Substitutions in an antibody Fv against a bacterial cupin

The starting design is an antibody Fv that sits across strands and loops of a bacterial cupin domain-containing protein, engaging it with both chains. Nothing here is measured: the structures are predictions, and each outcome comes from comparing computed interfaces.

Target: MTGGDATGETAAASVGWVADIEAATLDNRDFRRVLYTGTHLQVTVMTLAPGEDIGWEMHDHLDQFLRLEHGTGTLRLGRAEDDPGEEHHVEADWAMVIPAGTWHDVTNRGDEPLKLYSVYGPPDHPDGTVHPTRADAESDELDR

Starting design: VH: DVQLQESGPSLVKPSQTLSLTCSVTGDSISNGLLSWIRKFPGNRLEYMGYVLVSGSTRYNPSLKSRISITRDTSKNQYYLDLNSVTTEDTATYYCANSLNDYWGQGTLVTVSA VL: DIVLTQSPATLSVTPGNSVSLSCRASQSVGDKLHWYQQKSHESPRLLIKYATARMSGIPSRFRGRGRGTRFRLSINSVETEDFGMYFCQQDSSNPFTFGGGTKLEIK

Computed backbone of the complex, before any changes:
């Protein structure tokens, strides 16, 4: 059983997970899609429409790695919910690490879809989660 | 310490191109949105557009055919070109990195025959 | 275009009293709503970004609240240096837009 069977870019594997992550990221059309959930790591892909953001949030029990494959944007980082934070430039091939306890938000500032993948340590979303739109992700957060 | 300064003509004739330069001292040009914002008579503000340090741009659709915002990171400068101006383009022009709260002093540009 | 409607257009207030300024968006902007102050012959100054986050150096008498389509800027115990123009601005959707402003003036 593999965790990556939904994207069409993932090669099947009997143990572990092996994928062309760049292709999976670039071909993704969902706001968020979980590709793999292990005990200690979870891999997701995201697509942000022009002007769209992930949402100002903090994870107190996990670290998050993100890498942009396409597009340009800004990363806002802060120490508290009411911290105005700092705006940082990010673009294709850049990486971000968000330590536990850090408030953050990624916004697409370009004219094209912003495409990224993320690794949570440990997992954040239920296995198999798909949010086709940002509104779907917001609805899911409100029902939790 | 970051400072922004607009420079360029104060008077432009109709149908000409308005060209302004924003000179930045400090290191803020690498972060945030490198924007042009103008204030019309009567206190109306318009966000004209921005360029990212990568060179990517986003423009107000009302200006899309006339506006160009560019940058030269080696000179720590970015630029506004607004083509085919009319008297309705008379305004005070600000260069800004507004979410980091950096603004130039503003420069009044009058479009008059 | 997202239209930001600020009300009232003018607020006359005696220093020491408190005021609340309104900004309403024609469609949701989430928390992508920012407040600027502009005094005569000065450039705008960012007071609050993302609806509620007060910038460093801004007095605690300024407080922002709201999300979605309805936002307010409160100023407790207005001081003489607070008089001037106040603008809300959204960066949720292109084009980014400003409200028409509220003038805060001495009564």

Binder residues carry H: for heavy or L: for light, and target residues have no prefix. Numbering runs sequentially along each chain and follows no antibody scheme.

Both chains converge on Arg109, in a target loop. H:Leu33 and H:Leu52 lie against it, H:Tyr50 hydrogen-bonds to its backbone, and L:Asp91 pairs with its charge. Glu87, on a strand, meets L:Lys49, L:Tyr50 and H:Leu99. Elsewhere, L:Lys32 forms salt bridges with Asp53 and Asp105, CDR-L2 covers Pro84, and CDR-H2 reaches His89.

1. H:S56T/L:Y50L changes a CDR-H2 serine that grazes Thr72 and a CDR-L2 tyrosine that rests on Arg76 and Glu87, hydrogen-bonding to the latter. Predicted affinity is lower than for the starting design. L:Leu50 still meets Arg76 but loses Glu87, while H:Thr56 only skims Glu91. Other CDR-H2 contacts rearrange, and L:Lys32 loses its bridge to Asp105. The missing tyrosine hydroxyl is a plausible cause, although this pair does not isolate it.

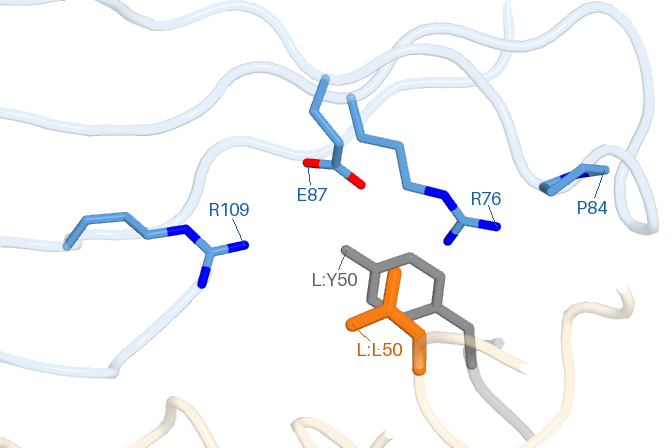
L:Y50L beside Arg76, Pro84, Glu87 and Arg109, with the old side chain gray, the new one orange and target residues blue. The close-ups each come from a single predicted structure, whose polar contacts are dashed; the text counts only contacts that most of the models share.

2. In H:N31W/L:D91H, the outgoing CDR-H1 asparagine brushes Glu87, His88 and His89, and the CDR-L3 aspartate forms a salt bridge with Arg109. The variant is predicted to bind far worse. It cannot be placed reliably on the target, so its contacts are unknown. Removing the negative charge beside Arg109 could be responsible, as could crowding the strand with tryptophan.

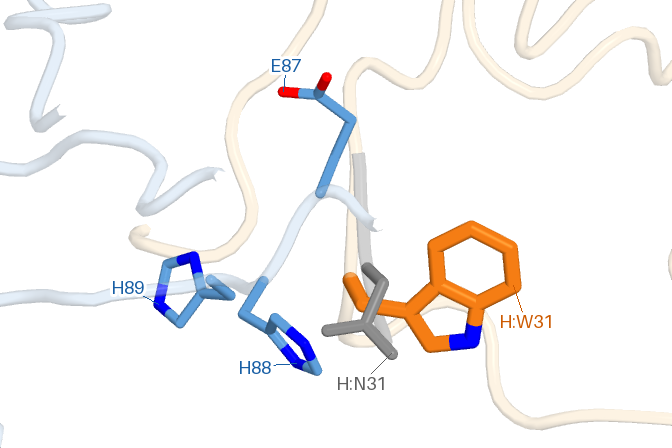
H:N31W near Glu87, His88 and His89, with the variant laid onto the earlier design's pose.

3. H:S54K/L:D91Y replaces the same aspartate, along with a CDR-H2 serine at the edge of Thr72, His89 and Glu91. This pair is predicted to destabilize the complex severely, and again no dependable binding arrangement emerges. Variants 2 and 3 both take away the acidic partner of Arg109, which suggests that the bridge matters, though each carries a second substitution.

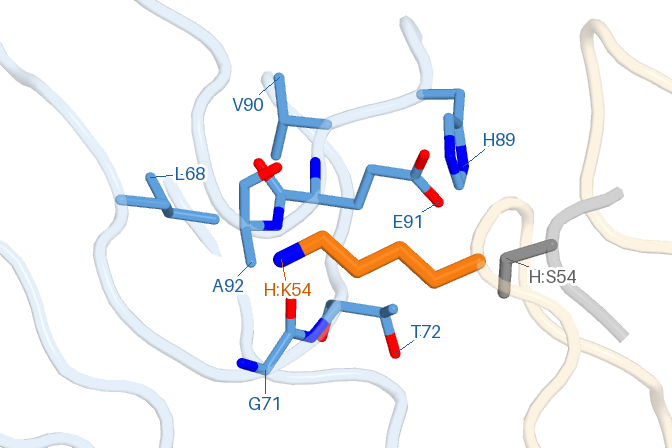
H:S54K near Thr72, His89 and Glu91, superimposed on the earlier design's pose.

4. H:R58V/H:N100G removes a CDR-H2 arginine lying against Gly110 and Asp111 and a CDR-H3 asparagine that just reaches Glu87. Predicted affinity is higher, and this variant becomes the current lead. H:Val58 keeps the Gly110 contact, H:Gly100 has no persistent partner, and neighbouring H:Leu99 moves from Glu87 to Arg109. Glycine may let CDR-H3 settle differently, or losing a positive charge near Arg109 may help. The two effects cannot be separated here.

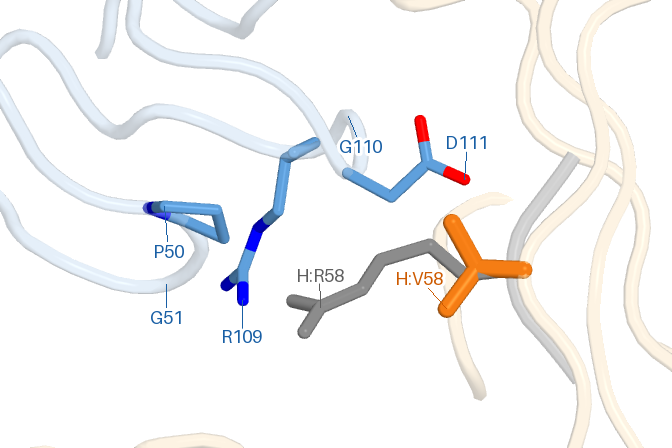
H:R58V beside Arg109, Gly110 and Asp111.

5. H:V53P/L:K49Q alters the CDR-H2 valine against His89 and the framework lysine that bridges to Glu87. The result is a large drop in predicted affinity. Proline retains the His89 contact, but glutamine merely brushes Pro84, and H:Leu99 leaves Arg109. A neutral amide cannot replace the charge pairing with Glu87, which is a likely cost, and proline may also constrain its loop unfavorably.

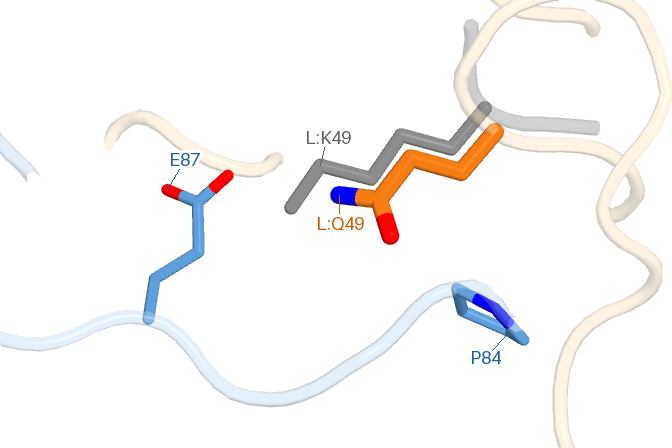
L:K49Q with Pro84 and Glu87.

6. H:V53L changes only the valine that meets His89. The substitution is predicted to stabilize the complex and joins H:R58V/H:N100G in the current lead. Leucine rests against the same histidine, so the gain comes without a new partner. Its longer side chain, branching farther from the backbone, probably fits the ring more comfortably.

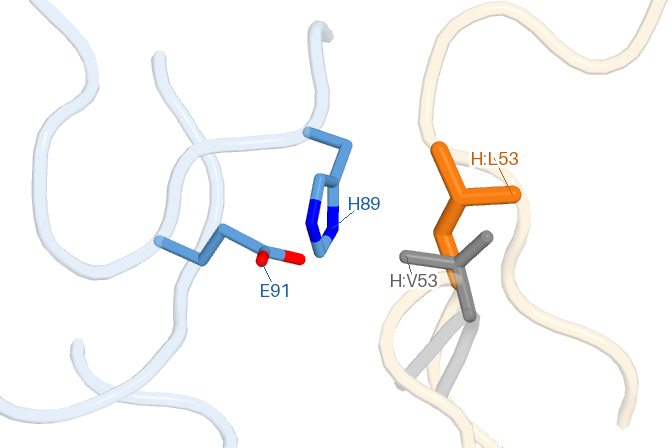
H:V53L next to His89 and Glu91.

7. H:L53Q exchanges that leucine on His89 for a polar residue. Predicted affinity is essentially unchanged, and the current lead keeps leucine. Glutamine also lies against His89. Since it matches leucine where valine falls short, reach or shape seems to count for more here than hydrophobicity.

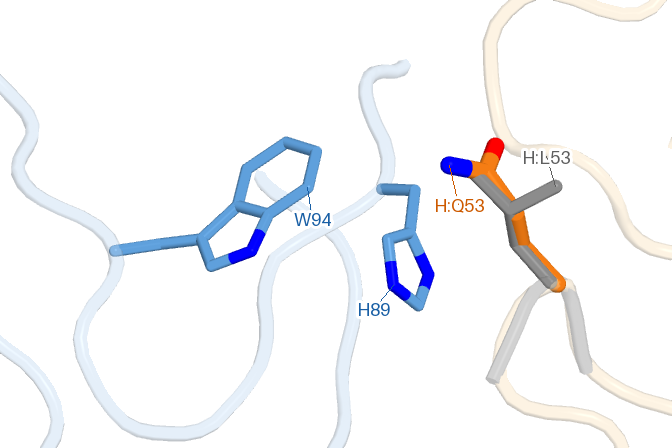
H:L53Q with His89 and Trp94.

8. H:S30T/H:L53V returns the His89 contact to valine and replaces a CDR-H1 serine that, in the current lead, hydrogen-bonds to the Glu87 backbone. The pair is predicted to bind worse. Valine still meets His89, but threonine makes no lasting contact, and H:Asn31 comes away from Glu87 and His88, although H:Leu33 gains Arg109. Undoing the gain of variant 6 could explain the decline, so the threonine's share is uncertain.

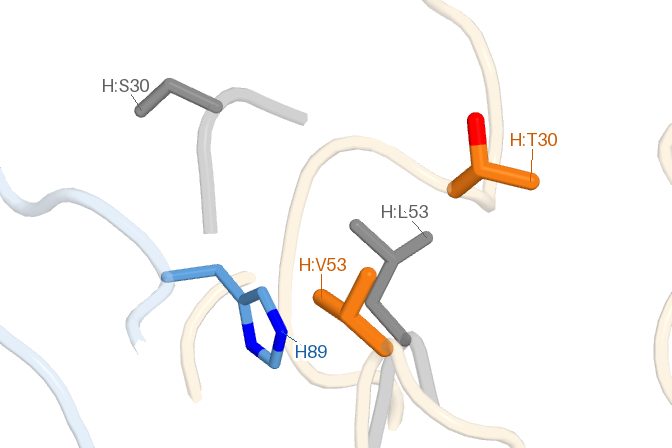
H:S30T/H:L53V with His89, the old binder laid onto the new pose.

9. H:L52I swaps a CDR-H2 leucine nestled against Thr72 and Arg109 for its isomer. Predicted affinity falls. Isoleucine contacts His89 instead, H:Leu53 loses that histidine, and H:Val58 loses Gly110. The hydrogen bond to the Glu87 backbone passes from H:Ser30 to H:Asn31, and H:Asp101 comes near that like-charged glutamate. Branching next to the backbone apparently shifts how the heavy chain sits, and a new bond from L:Lys49 to the Gly85 backbone does not compensate.

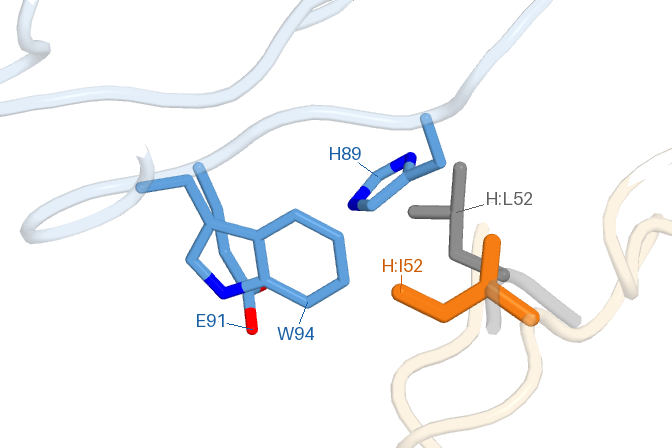
H:L52I near His89, Glu91 and Trp94, with the old binder superimposed on the new pose.

10. H:N31I/H:Y50I replaces the asparagine now lying along Thr74, Glu87 and His88, and the CDR-H2 tyrosine that both leans on Arg109 and bonds to its backbone. Binding is predicted to be much worse, with no trustworthy placement of the Fv. Isoleucine's side chain can neither supply that hydrogen bond nor complement a polar strand surface, so either substitution could be at fault.

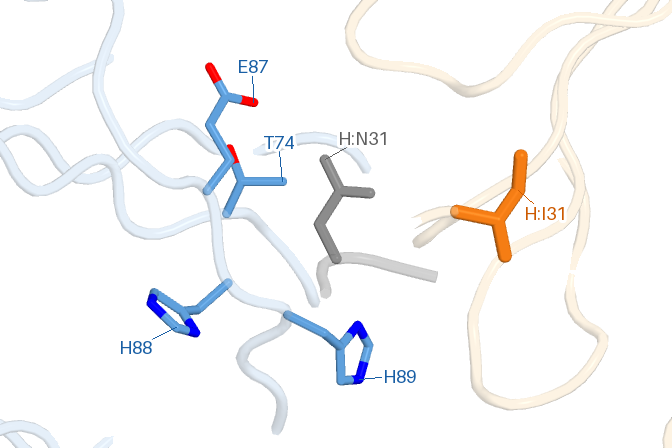
H:N31I beside Thr74, Glu87, His88 and His89, laid onto the earlier design's pose.

11. H:S30T/L:D31F changes the serine bonded to the Glu87 backbone and a CDR-L1 aspartate that bridges to Arg76 while lying near the like charges of Asp53 and Asp105. Together they are predicted to destabilize the complex. Threonine keeps the hydrogen bond this time, adding contact with His88 and a main-chain bond to His89. Phenylalanine finds no regular partner. The lost Arg76 bridge may outweigh both these additions and the relief from repulsion, though threonine is never tested alone.

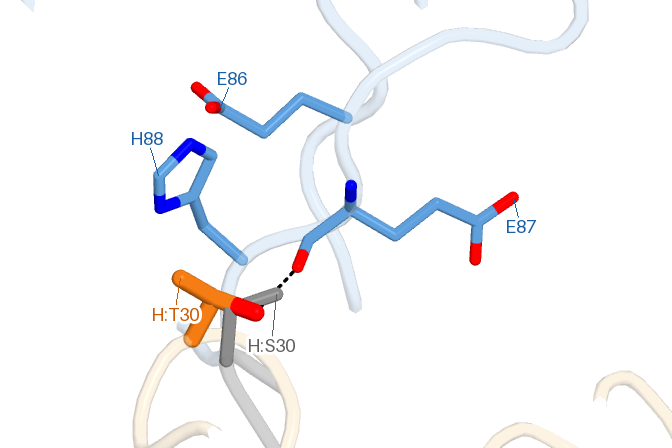
H:S30T alongside Glu86, Glu87 and His88.

12. L:Y50L, now on its own, removes the tyrosine that spans Arg76 and Glu87 and hydrogen-bonds to the glutamate. Predicted affinity is far lower. Leucine holds only Arg76, and L:Asp31 loses its bridge to that arginine. As variant 1 suggests in a different background, this site seems to need a long ring with a polar tip to engage both charged residues.

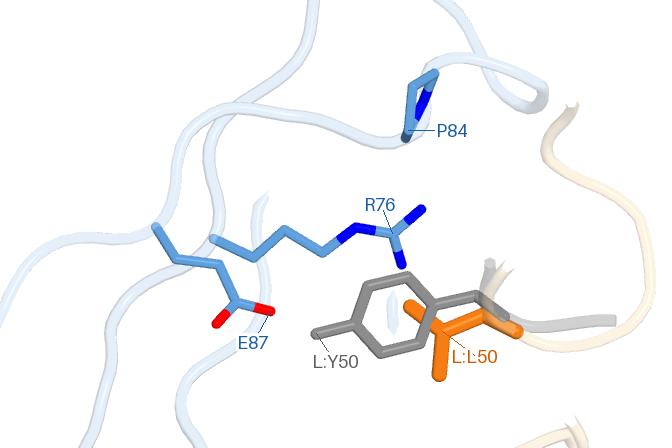
L:Y50L with Arg76, Pro84 and Glu87.

13. H:L33I/L:F96L involves two marginal contacts in the current lead, the CDR-H1 leucine with Thr74 and the CDR-L3 phenylalanine with Arg109. The variant is predicted to bind about as well and is not carried forward. Isoleucine settles against Arg109, L:Leu96 makes no consistent contact, and the bridge from L:Asp31 to Arg76 disappears. Gains and losses may cancel, or that bridge may matter less than variant 11 implies.

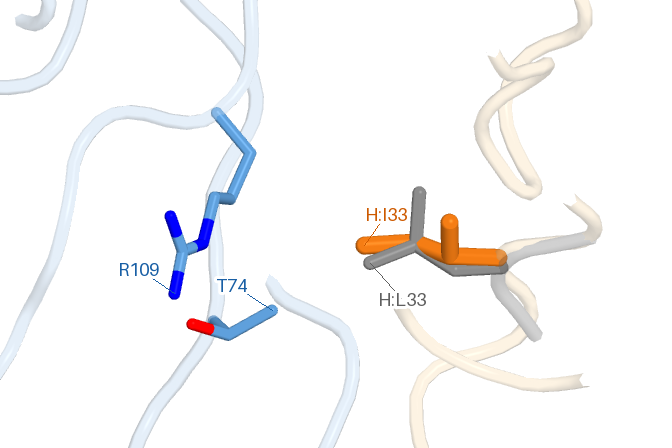
H:L33I near Thr74 and Arg109.

14. H:S54Y/H:L99R replaces the serine that skims Thr72, His89 and Glu91, and the CDR-H3 leucine against Arg109. The combination is predicted to destabilize the complex greatly. Tyrosine covers His89 and Glu91, and arginine lies against Glu87 without forming a salt bridge, while H:Ser30 and H:Asn31 both lose Glu87. The larger side chains may displace CDR-H1, and Arg109 also loses a nonpolar neighbour.

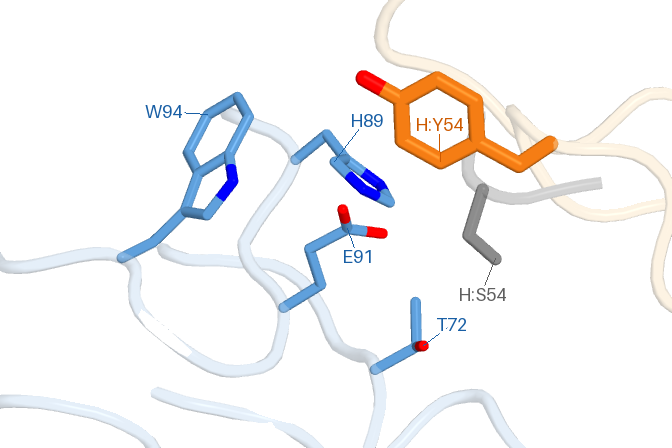
H:S54Y among Thr72, His89, Glu91 and Trp94.

15. L:A53W enlarges a CDR-L2 alanine that sits on Pro84. Predicted affinity drops sharply. Tryptophan spreads over Trp56, Arg76 and the stretch from Asp82 to Gly85, hydrogen-bonding to the Asp83 backbone. However, CDR-H1 loses its contacts with Glu87 and His88, and like charges draw together: H:Asp101 with Glu87, and L:Lys32 with Arg76. The bulky ring probably makes its local contacts at the expense of the seating of the whole Fv.

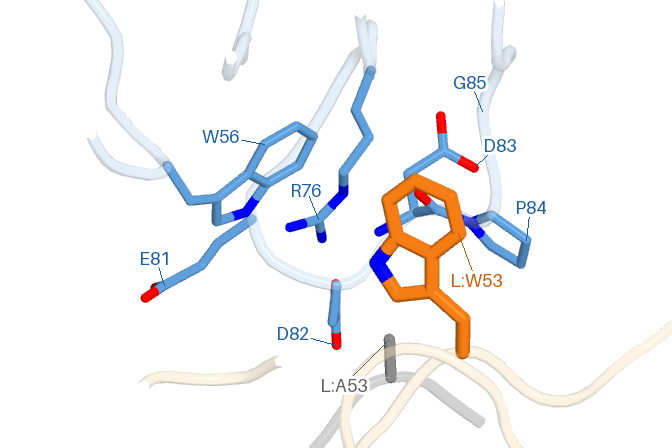
L:A53W with Trp56, Arg76 and residues Glu81 to Gly85.

16. H:S54G/L:K49D trims the serine bordering Thr72, His89 and Glu91, and reverses the charge of the lysine that touches Pro84 and pairs with Glu87. The variant is predicted to bind far worse, and its position on the target is unresolved. Aspartate would be expected to repel Glu87, consistent with the suspected cost of losing lysine in variant 5, although glycine could also loosen CDR-H2.

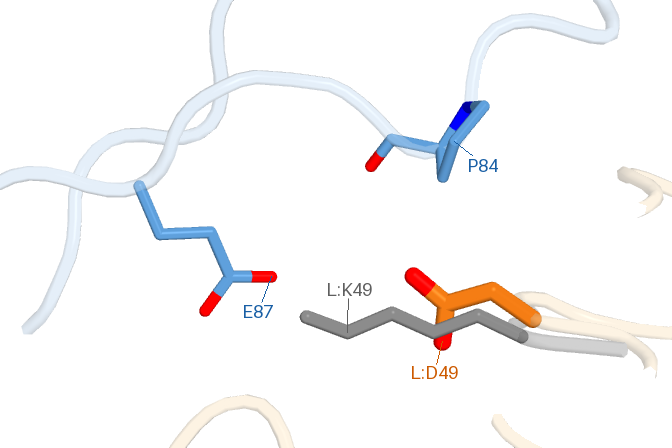
L:K49D near Pro84 and Glu87, overlaid on the earlier design's pose.

The best design overall is variant 6, which carries H:V53L/H:R58V/H:N100G. It is predicted to bind better than the starting design, and its interface is modelled with confidence.

Final design: VH: DVQLQESGPSLVKPSQTLSLTCSVTGDSISNGLLSWIRKFPGNRLEYMGYVLLSGSTVYNPSLKSRISITRDTSKNQYYLDLNSVTTEDTATYYCANSLGDYWGQGTLVTVSA VL: DIVLTQSPATLSVTPGNSVSLSCRASQSVGDKLHWYQQKSHESPRLLIKYATARMSGIPSRFRGRGRGTRFRLSINSVETEDFGMYFCQQDSSNPFTFGGGTKLEIK

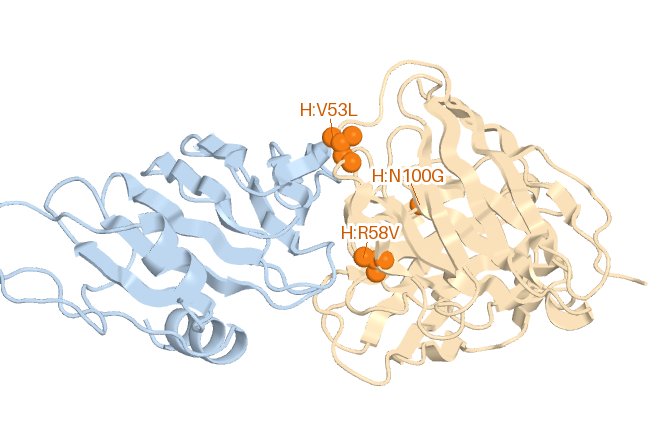
The whole final complex, with the target pale blue, the binder pale orange and the side chains changed by H:V53L/H:R58V/H:N100G as orange spheres.

The predictions favor a binder that holds Arg109 and the Glu87 strand together. Around Arg109, that means an acidic partner at L:Asp91, a ring and hydrogen-bonding hydroxyl at H:Tyr50, and aliphatic support from H:Leu52 and H:Leu99. Of these, only H:Leu52 is tested alone, and even isoleucine serves less well there. At Glu87, the clearest preference is for L:Tyr50, with paired substitutions also pointing to a positive charge at L:Lys49. Small polar residues, H:Ser30 and H:Asn31, line the same strand, and L:Lys32, never varied, complements Asp53 and Asp105.

Against His89, predicted affinity is higher with the reach of leucine or glutamine at heavy position 53 than with valine, and H:Val58 and H:Gly100 are favored as a pair. The predictions argue against removing the charged partners of Arg109 and Glu87, trading either tyrosine for an aliphatic residue, or putting a bulky ring in place of L:Ala53. On this surface, added contacts appear to bring no benefit when they dislodge those already in place.